Designing a nanobody against 4-carboxymuconolactone decarboxylase

Target, 4-carboxymuconolactone decarboxylase from Alphaproteobacteria: MTQPKNPPAKDIVRRIAPKFAQLGNEILYGDIWERPELSKRDRSLITCAALVALGRTEQMATHFPLAIENGVSQAEIVEMITHMAFYAGWPAASSAAVRASEIFGAELDD

Starting nanobody, numbered sequentially along the chain: QVQLQESGGGLVQAGGSLRLSCAASGSISDAEYVGWYRQAPGKQREFVAISVEDREPYAGSVKGRFTISRDNAKNTVYLQMNSLEPEDTAVYYCNVLINKDKYWGQGTQVTVSA

Backbone model:
Amino acid sequence: MTQPKNPPAKDIVRRIAPKFAQLGNEILYGDIWERPELSKRDRSLITCAALVALGRTEQMATHFPLAIENGVSQAEIVEMITHMAFYAGWPAASSAAVRASEIFGAELDD
Amino acid sequence: QVQLQESGGGLVQAGGSLRLSCAASGSISDAEYVGWYRQAPGKQREFVAISVEDREPYAGSVKGRFTISRDNAKNTVYLQMNSLEPEDTAVYYCNVLINKDKYWGQGTQVTVSA
Repeated sequence: MTQPKNPPAKDIVRRIAPKFAQLGNEILYGDIWERPELSKRDRSLITCAALVALGRTEQMATHFPLAIENGVSQAEIVEMITHMAFYAGWPAASSAAVRASEIFGAELDD
Repeated sequence: QVQLQESGGGLVQAGGSLRLSCAASGSISDAEYVGWYRQAPGKQREFVAISVEDREPYAGSVKGRFTISRDNAKNTVYLQMNSLEPEDTAVYYCNVLINKDKYWGQGTQVTVSA
């Protein structure tokens, strides 16, 4: 399949902030995420927890599935959200839980 | 308002392949993400694959066997399913998020026989 012509969000960011996009590809994902001191699984849990704490629900659509790809279970993401309610506050955790339900497409097993 | 219609499901033997299509009634070039989900009888709907930003995360059970893609010129999202297993039997749904609105298709049945 050919790549999509002009995907809107990633194309807009690359056009308006090309250095930001370059650093994301080359340094964040190409270097930091490849460093062996933490596994990709651990990096995904840390990233997801940070997104919960900061209320960044848009980026959860990327990082919750990426965490699954990196070996975090859906149950573990739900448990992380519960854990973060006590460190980041109930509204942030609640928003993350709603977003997790949307992203996973069904009720989660517990 | 976007309507989605899945197609390409059917009966296939284990080890076989299918390609699902999800035709949109309008442009999907502005979609924040597109995704495929599935629901087996008596089970909850589960995530299969999402295309978001420049990444295509997959559920672990399908990674390496399934590939999500899209063709914006045809307003169509695809799921190529290789090395199918009986556990892949489910109704498959596509989903797109456009301008903060989520749209779902009605689903297409995939049945994998041993």

All structures and binding outcomes here are computed predictions, not measurements.

1. Problem: The starting nanobody is the baseline. Its Ser29 grazes target Asn6 and Pro8, Ile50 rests on target Pro65, Asp54 on target Lys10, and Pro57 on target Pro65 and Leu66. How is predicted binding affected by phenylalanine in place of Ser29, threonine in place of Ile50, proline in place of Asp54 and lysine in place of Pro57? Solution: It becomes less favourable, and no reliable pose emerges. Putting polar side chains against the nonpolar Pro65 patch may be costly, but no mutation is isolated.

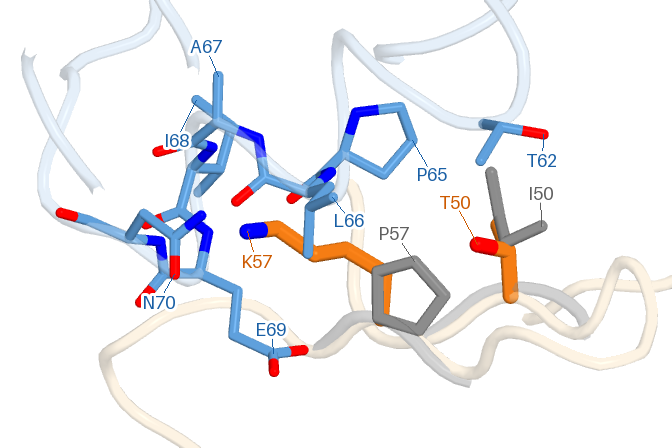
Lysine in place of Pro57 and threonine in place of Ile50, laid onto the baseline pose near target Pro65 and Leu66, with old side chains gray, new ones orange and target residues blue. Throughout, dashed lines are the polar contacts of just the one model drawn; the text follows the consensus of the predictions, so the two can differ.

2. Problem: Binder Glu53, in CDR2, hydrogen-bonds to target Thr62 and, through its own backbone, to target Lys10. With aspartate in place of Glu53, is less affinity expected? Solution: No, about the same, and the baseline stays. Asp53 keeps the Thr62 bond without the Lys10 one, so a shorter acid seems adequate.

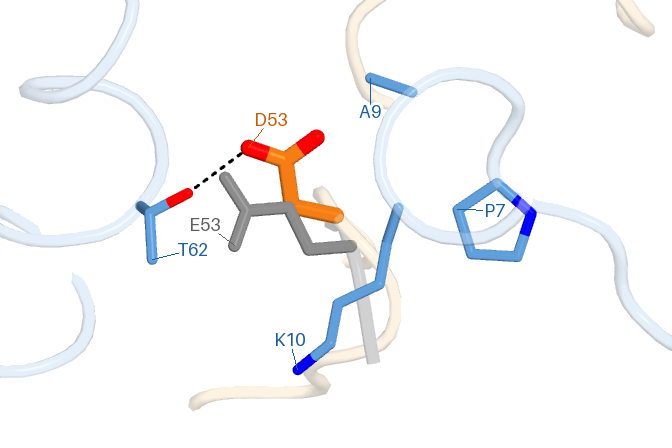
Aspartate in place of Glu53, near target Lys10 and Thr62.

3. Problem: Binder Asp54 touches target Lys10, and binder Arg55 lies against target Tyr29. Is leucine in place of both harmful or helpful? Solution: Harmful, the prediction suggests, and the variant is dropped. Its pose is uncertain, but leucine cannot offer the charged interaction that arginine can make with an aromatic ring, which may matter.

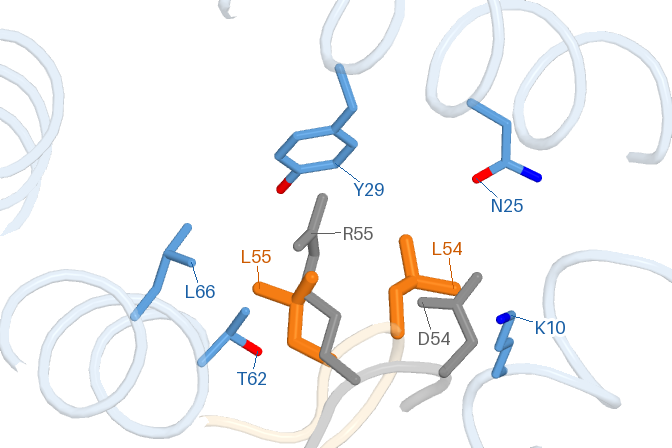
Leucines in place of Asp54 and Arg55, near target Lys10 and Tyr29.

4. Problem: Binder Tyr33, in CDR1, brushes target Ala61, while binder residues 53 to 55 engage target Lys10, Thr62 and Tyr29. What happens with methionine in place of Tyr33, tyrosine in place of both Glu53 and Asp54, and aspartate in place of Arg55? Solution: Predicted binding is impaired, so the baseline stands. No dependable pose shows why, although two bulky rings and a reversed charge could disrupt CDR2.

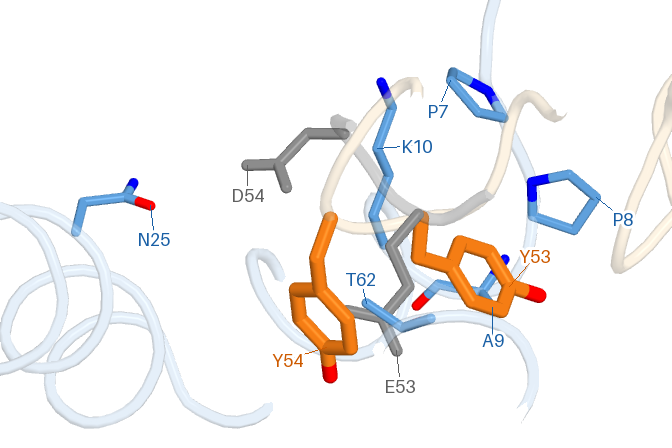
Tyrosines in place of Glu53 and Asp54, laid onto the baseline pose near target Lys10 and Thr62.

5. Problem: Binder Pro57 covers target Pro65 and Leu66, and Lys102 in the binder's CDR3 hydrogen-bonds to the backbone of target Glu102. Do alanine in place of Pro57 and leucine in place of Lys102 improve or worsen binding? Solution: They are predicted to worsen it and are discarded. The pose is unresolved; losing proline's rigid ring or lysine's hydrogen-bond donor could be responsible.

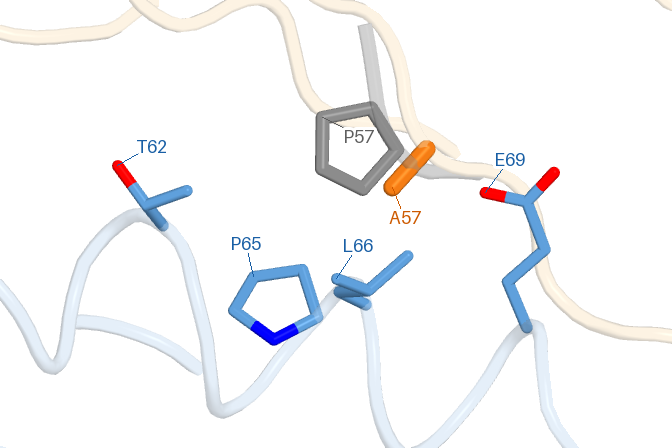
Alanine in place of Pro57, near target Pro65 and Leu66.

6. Problem: Binder Ser29, Asp30 and Ala31 skim target Pro8, Ser29 also skims target Asn6, and binder Ile50 meets target Pro65. What do lysine in place of Ser29, leucine in place of Asp30, methionine in place of Ala31 and valine in place of Ile50 do to affinity? Solution: They lower it in the model, and none is kept. Without a trustworthy pose, the contacts offer no explanation.

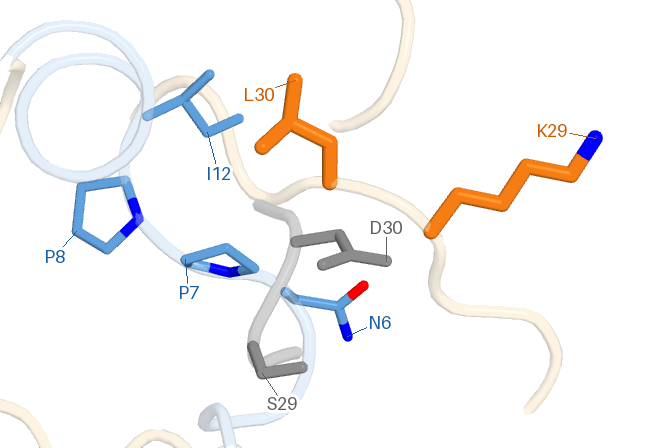
Leucine in place of Asp30 and lysine in place of Ser29, near target Asn6 and Pro8.

7. Problem: Binder Ser29 and Tyr33 have only glancing contacts, while Glu53 bonds to target Lys10 and Thr62, and Asp54 touches that lysine. How does binding respond to glutamate in place of Ser29, phenylalanine in place of Tyr33, aspartate in place of Glu53 and leucine in place of Asp54? Solution: It is predicted to become more favourable, and this variant becomes the baseline. Phe33 nestles against target Ala61 and Ile103, Leu54 meets target Pro8, Asp53 bonds to the backbone of target Lys10, and Glu29 grazes target Lys5 and Asn6. Better nonpolar contact is a plausible reason, though the credit cannot be divided. Leu54 is evidently tolerated here, which casts suspicion on the Arg55 mutation in variant 3.

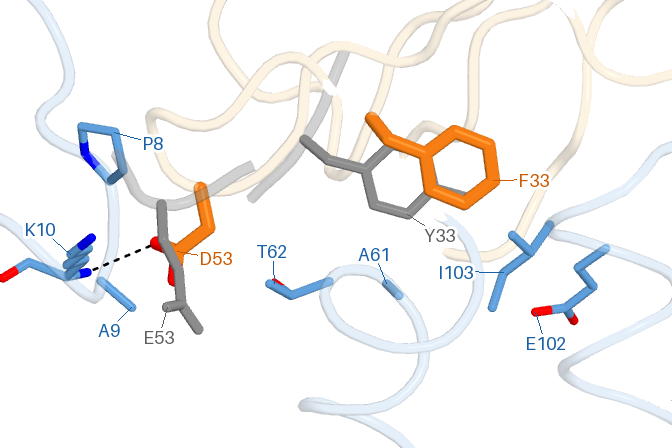
Phenylalanine in place of Tyr33 and aspartate in place of Glu53, near target Lys10, Ala61 and Ile103.

8. Problem: Binder Asp53 lies against target Lys10 and bonds to its backbone. With isoleucine in place of Asp53, is less affinity expected? Solution: Yes, and aspartate stays. Ile53 touches target Val13 instead, but its side chain cannot hydrogen-bond, so this position probably needs a polar partner for the target.

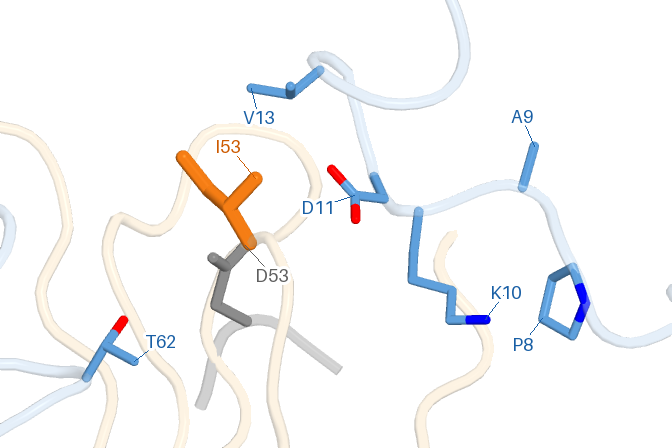
Isoleucine in place of Asp53, near target Lys10 and Val13.

9. Problem: In the binder's CDR3, Ile98 has no lasting target contact, while Lys102 now touches target Glu102 and forms a salt bridge with target Glu107. Are leucine in place of Ile98 and asparagine in place of Lys102 harmful or helpful? Solution: Helpful, according to the prediction, and both join the baseline. Leu98 still makes no steady contact, and Asn102 only brushes target Glu102. Elsewhere, binder Asp30 gains contact with target Pro4 and a bond to the backbone of target Lys5. The local contacts do not explain the gain, so the effect may be indirect.

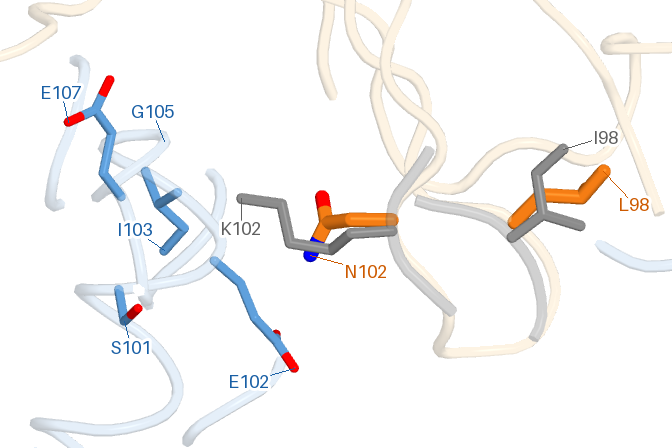
Asparagine in place of Lys102 and leucine in place of Ile98, near target Glu102 and Glu107.

10. Problem: Binder Pro57 now sits against target Pro65 and Glu69. What does valine in place of Pro57 do to binding? Solution: It greatly impairs predicted binding, so proline stays. Val57 touches the same residues, but binder Asp30 loses its hold on target Pro4 and Lys5. Proline's backbone constraint probably matters beyond the surface it covers, consistent with variants 1 and 5.

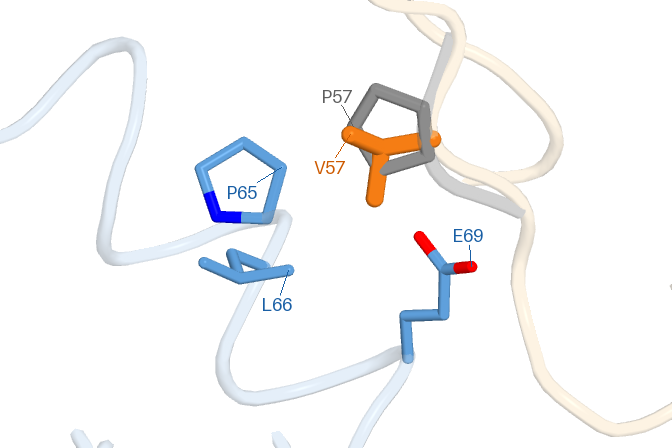
Valine in place of Pro57, near target Pro65 and Glu69.

11. Problem: Binder Phe33 leans on target Ile103. Does methionine in place of Phe33 improve or worsen binding? Solution: It worsens predicted binding sharply and is dropped. No convincing pose remains. Both residues are nonpolar, so the flat, rigid ring may be what suits this spot; variant 4 also carried Met33.

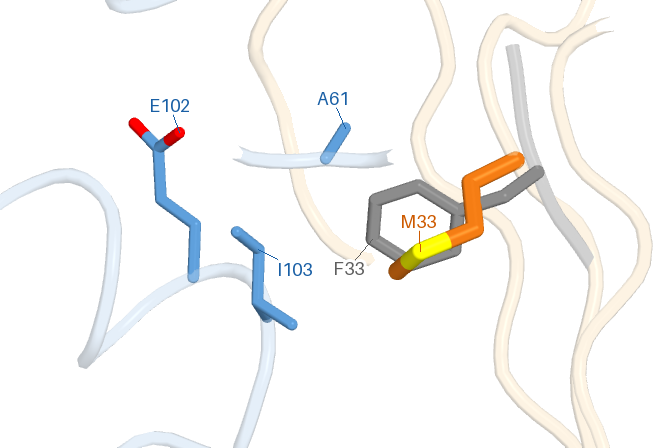
Methionine in place of Phe33, near target Ala61 and Ile103.

12. Problem: Binder Glu29 touches target Pro4, and Asp30 bonds to the backbone of target Lys5 and Asn6. Binder Leu54 meets target Pro8 and Lys10, and Pro57 meets target Pro65 and Glu69. What do proline in place of Glu29, leucine in place of Asp30, arginine in place of Leu54 and glycine in place of Pro57 do to affinity? Solution: They lower computed affinity greatly, and the baseline stands. The pose is unreliable, but lost hydrogen bonds, a positive charge beside target Lys10 and a looser backbone could all contribute.

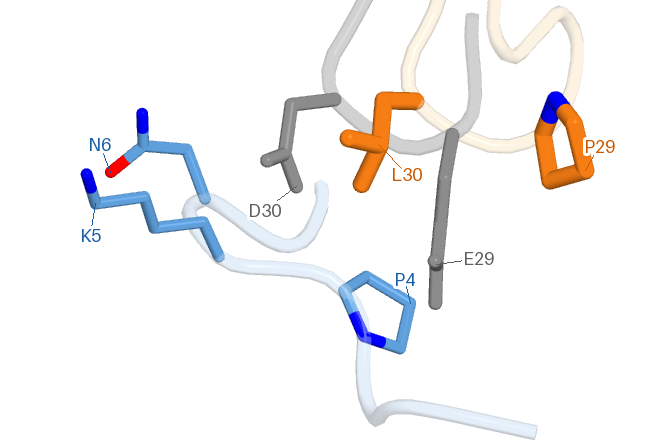
Leucine in place of Asp30 and proline in place of Glu29, near target Pro4, Lys5 and Asn6.

13. Problem: Binder Arg55 rests on target Tyr29, close to the like charge of target Lys10. How is binding affected by serine in place of Arg55? Solution: It becomes far less favourable in the model, so arginine stays. The pose shifts, Ser55 meets target Leu66 and Glu69, and binder Asp30 releases target Pro4 and Lys5. A new salt bridge from binder Asp53 to target Lys10 does not compensate. Arginine's contact with the ring seems to outweigh any repulsion.

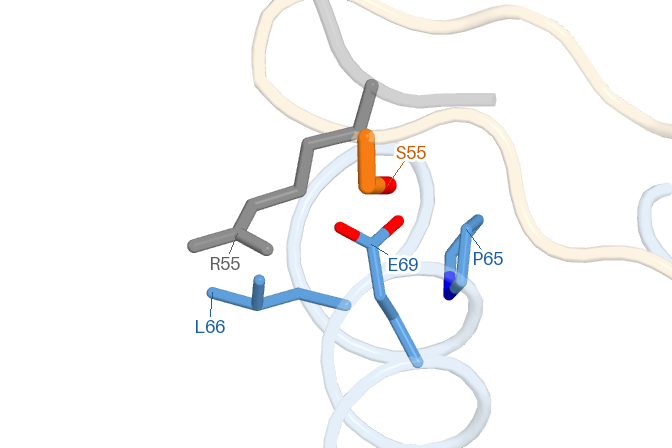
Serine in place of Arg55, near target Leu66 and Glu69, with the old binder laid onto the new pose.

14. Problem: Binder Glu29 contacts target Pro4, and binder Ile50 contacts target Pro65. With tyrosine in place of Glu29 and alanine in place of Ile50, is less affinity expected? Solution: Yes, much less, and neither is kept. The binder moves, Tyr29 meets target Pro7 and Pro8, Ala50 has no steady partner, and Asp30 loses target Pro4 and Lys5. Alanine may be too short to reach Pro65, though the tyrosine could also be responsible.

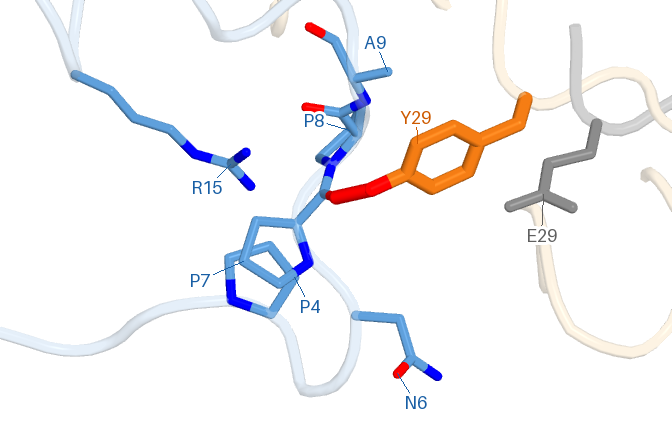
Tyrosine in place of Glu29, near target Pro4, Pro7 and Pro8.

15. Problem: Binder Leu54 fits against target Pro8 and Lys10. Is isoleucine in place of Leu54 harmful or helpful? Solution: Harmful, by the prediction, and leucine stays. Ile54 merely grazes target Asn25, and binder Asp30 again loses target Pro4 and Lys5. Branching closer to the backbone probably spoils the fit.

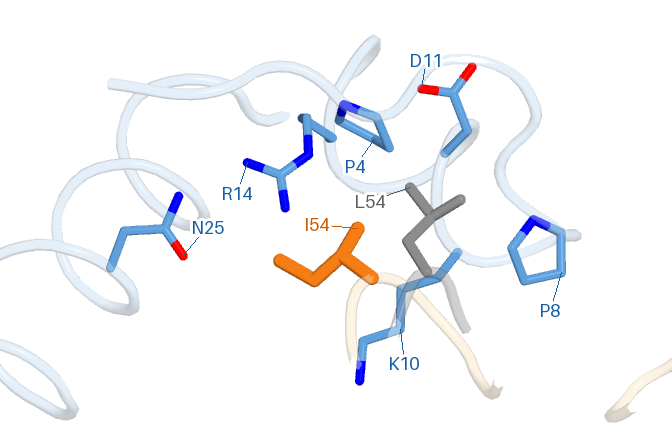
Isoleucine in place of Leu54, near target Pro8, Lys10 and Asn25.

16. Problem: Binder Leu97, in CDR3, makes slight contact with target Arg99 and Glu102. What does histidine in place of Leu97 do to binding? Solution: It enhances predicted binding and enters the baseline. His97 settles against target Glu102, binder Asn102 bonds to that residue's backbone, and binder Pro57 regains target Leu66. A polar ring probably suits this charged surface better than leucine does.

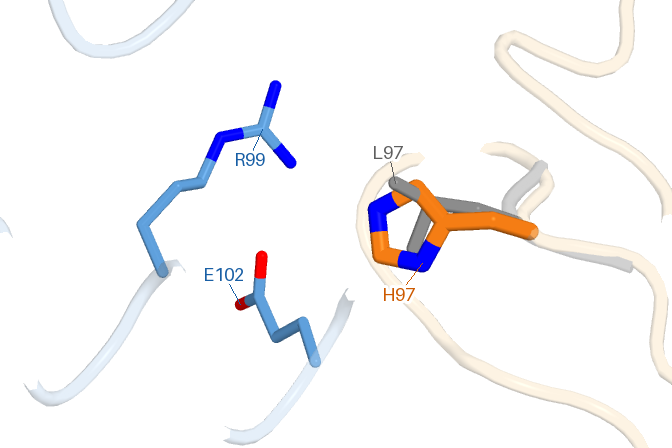
Histidine in place of Leu97, near target Arg99 and Glu102.

Variant 16 is the best overall, carrying Glu29, Phe33, Asp53, Leu54, His97, Leu98 and Asn102. It is predicted to bind far better than the start, with moderate confidence in its interface.

Final nanobody: QVQLQESGGGLVQAGGSLRLSCAASGSIEDAEFVGWYRQAPGKQREFVAISVDLREPYAGSVKGRFTISRDNAKNTVYLQMNSLEPEDTAVYYCNVHLNKDNYWGQGTQVTVSA

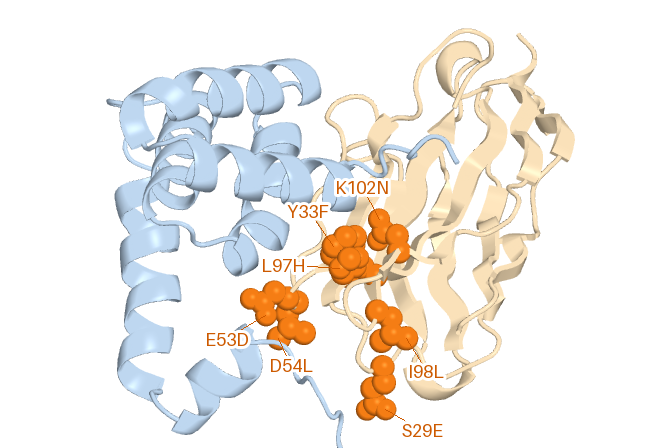
The final complex, with the target pale blue, the binder pale orange and side chains that differ from the start as orange spheres.

Along the target's N-terminal stretch, the predictions favour hydrogen-bond acceptors for the exposed backbone: binder Asp30 at target Lys5 and Asn6, and Asp53 at target Ala9 and Lys10. They also favour leucine at binder position 54 against target Pro8, and arginine at 55 against target Tyr29.

On the helices, they favour nonpolar side chains: binder Phe33 on target Ile103, and Pro57 and probably Ile50 on target Pro65. Polar binder residues, His97 and Asn102, suit target Glu102. The binder's framework adds untested contacts, including Tyr37 with target Ile103, Phe47 with target Pro65, and salt bridges from Arg45 and Lys63 to target Glu107 and Glu69 respectively.

The predictions argue against replacing binder Arg55 or Pro57, against methionine at 33 and isoleucine at 53 or 54, and, less certainly, against shrinking Ile50 or losing Asp30's hold on the target backbone.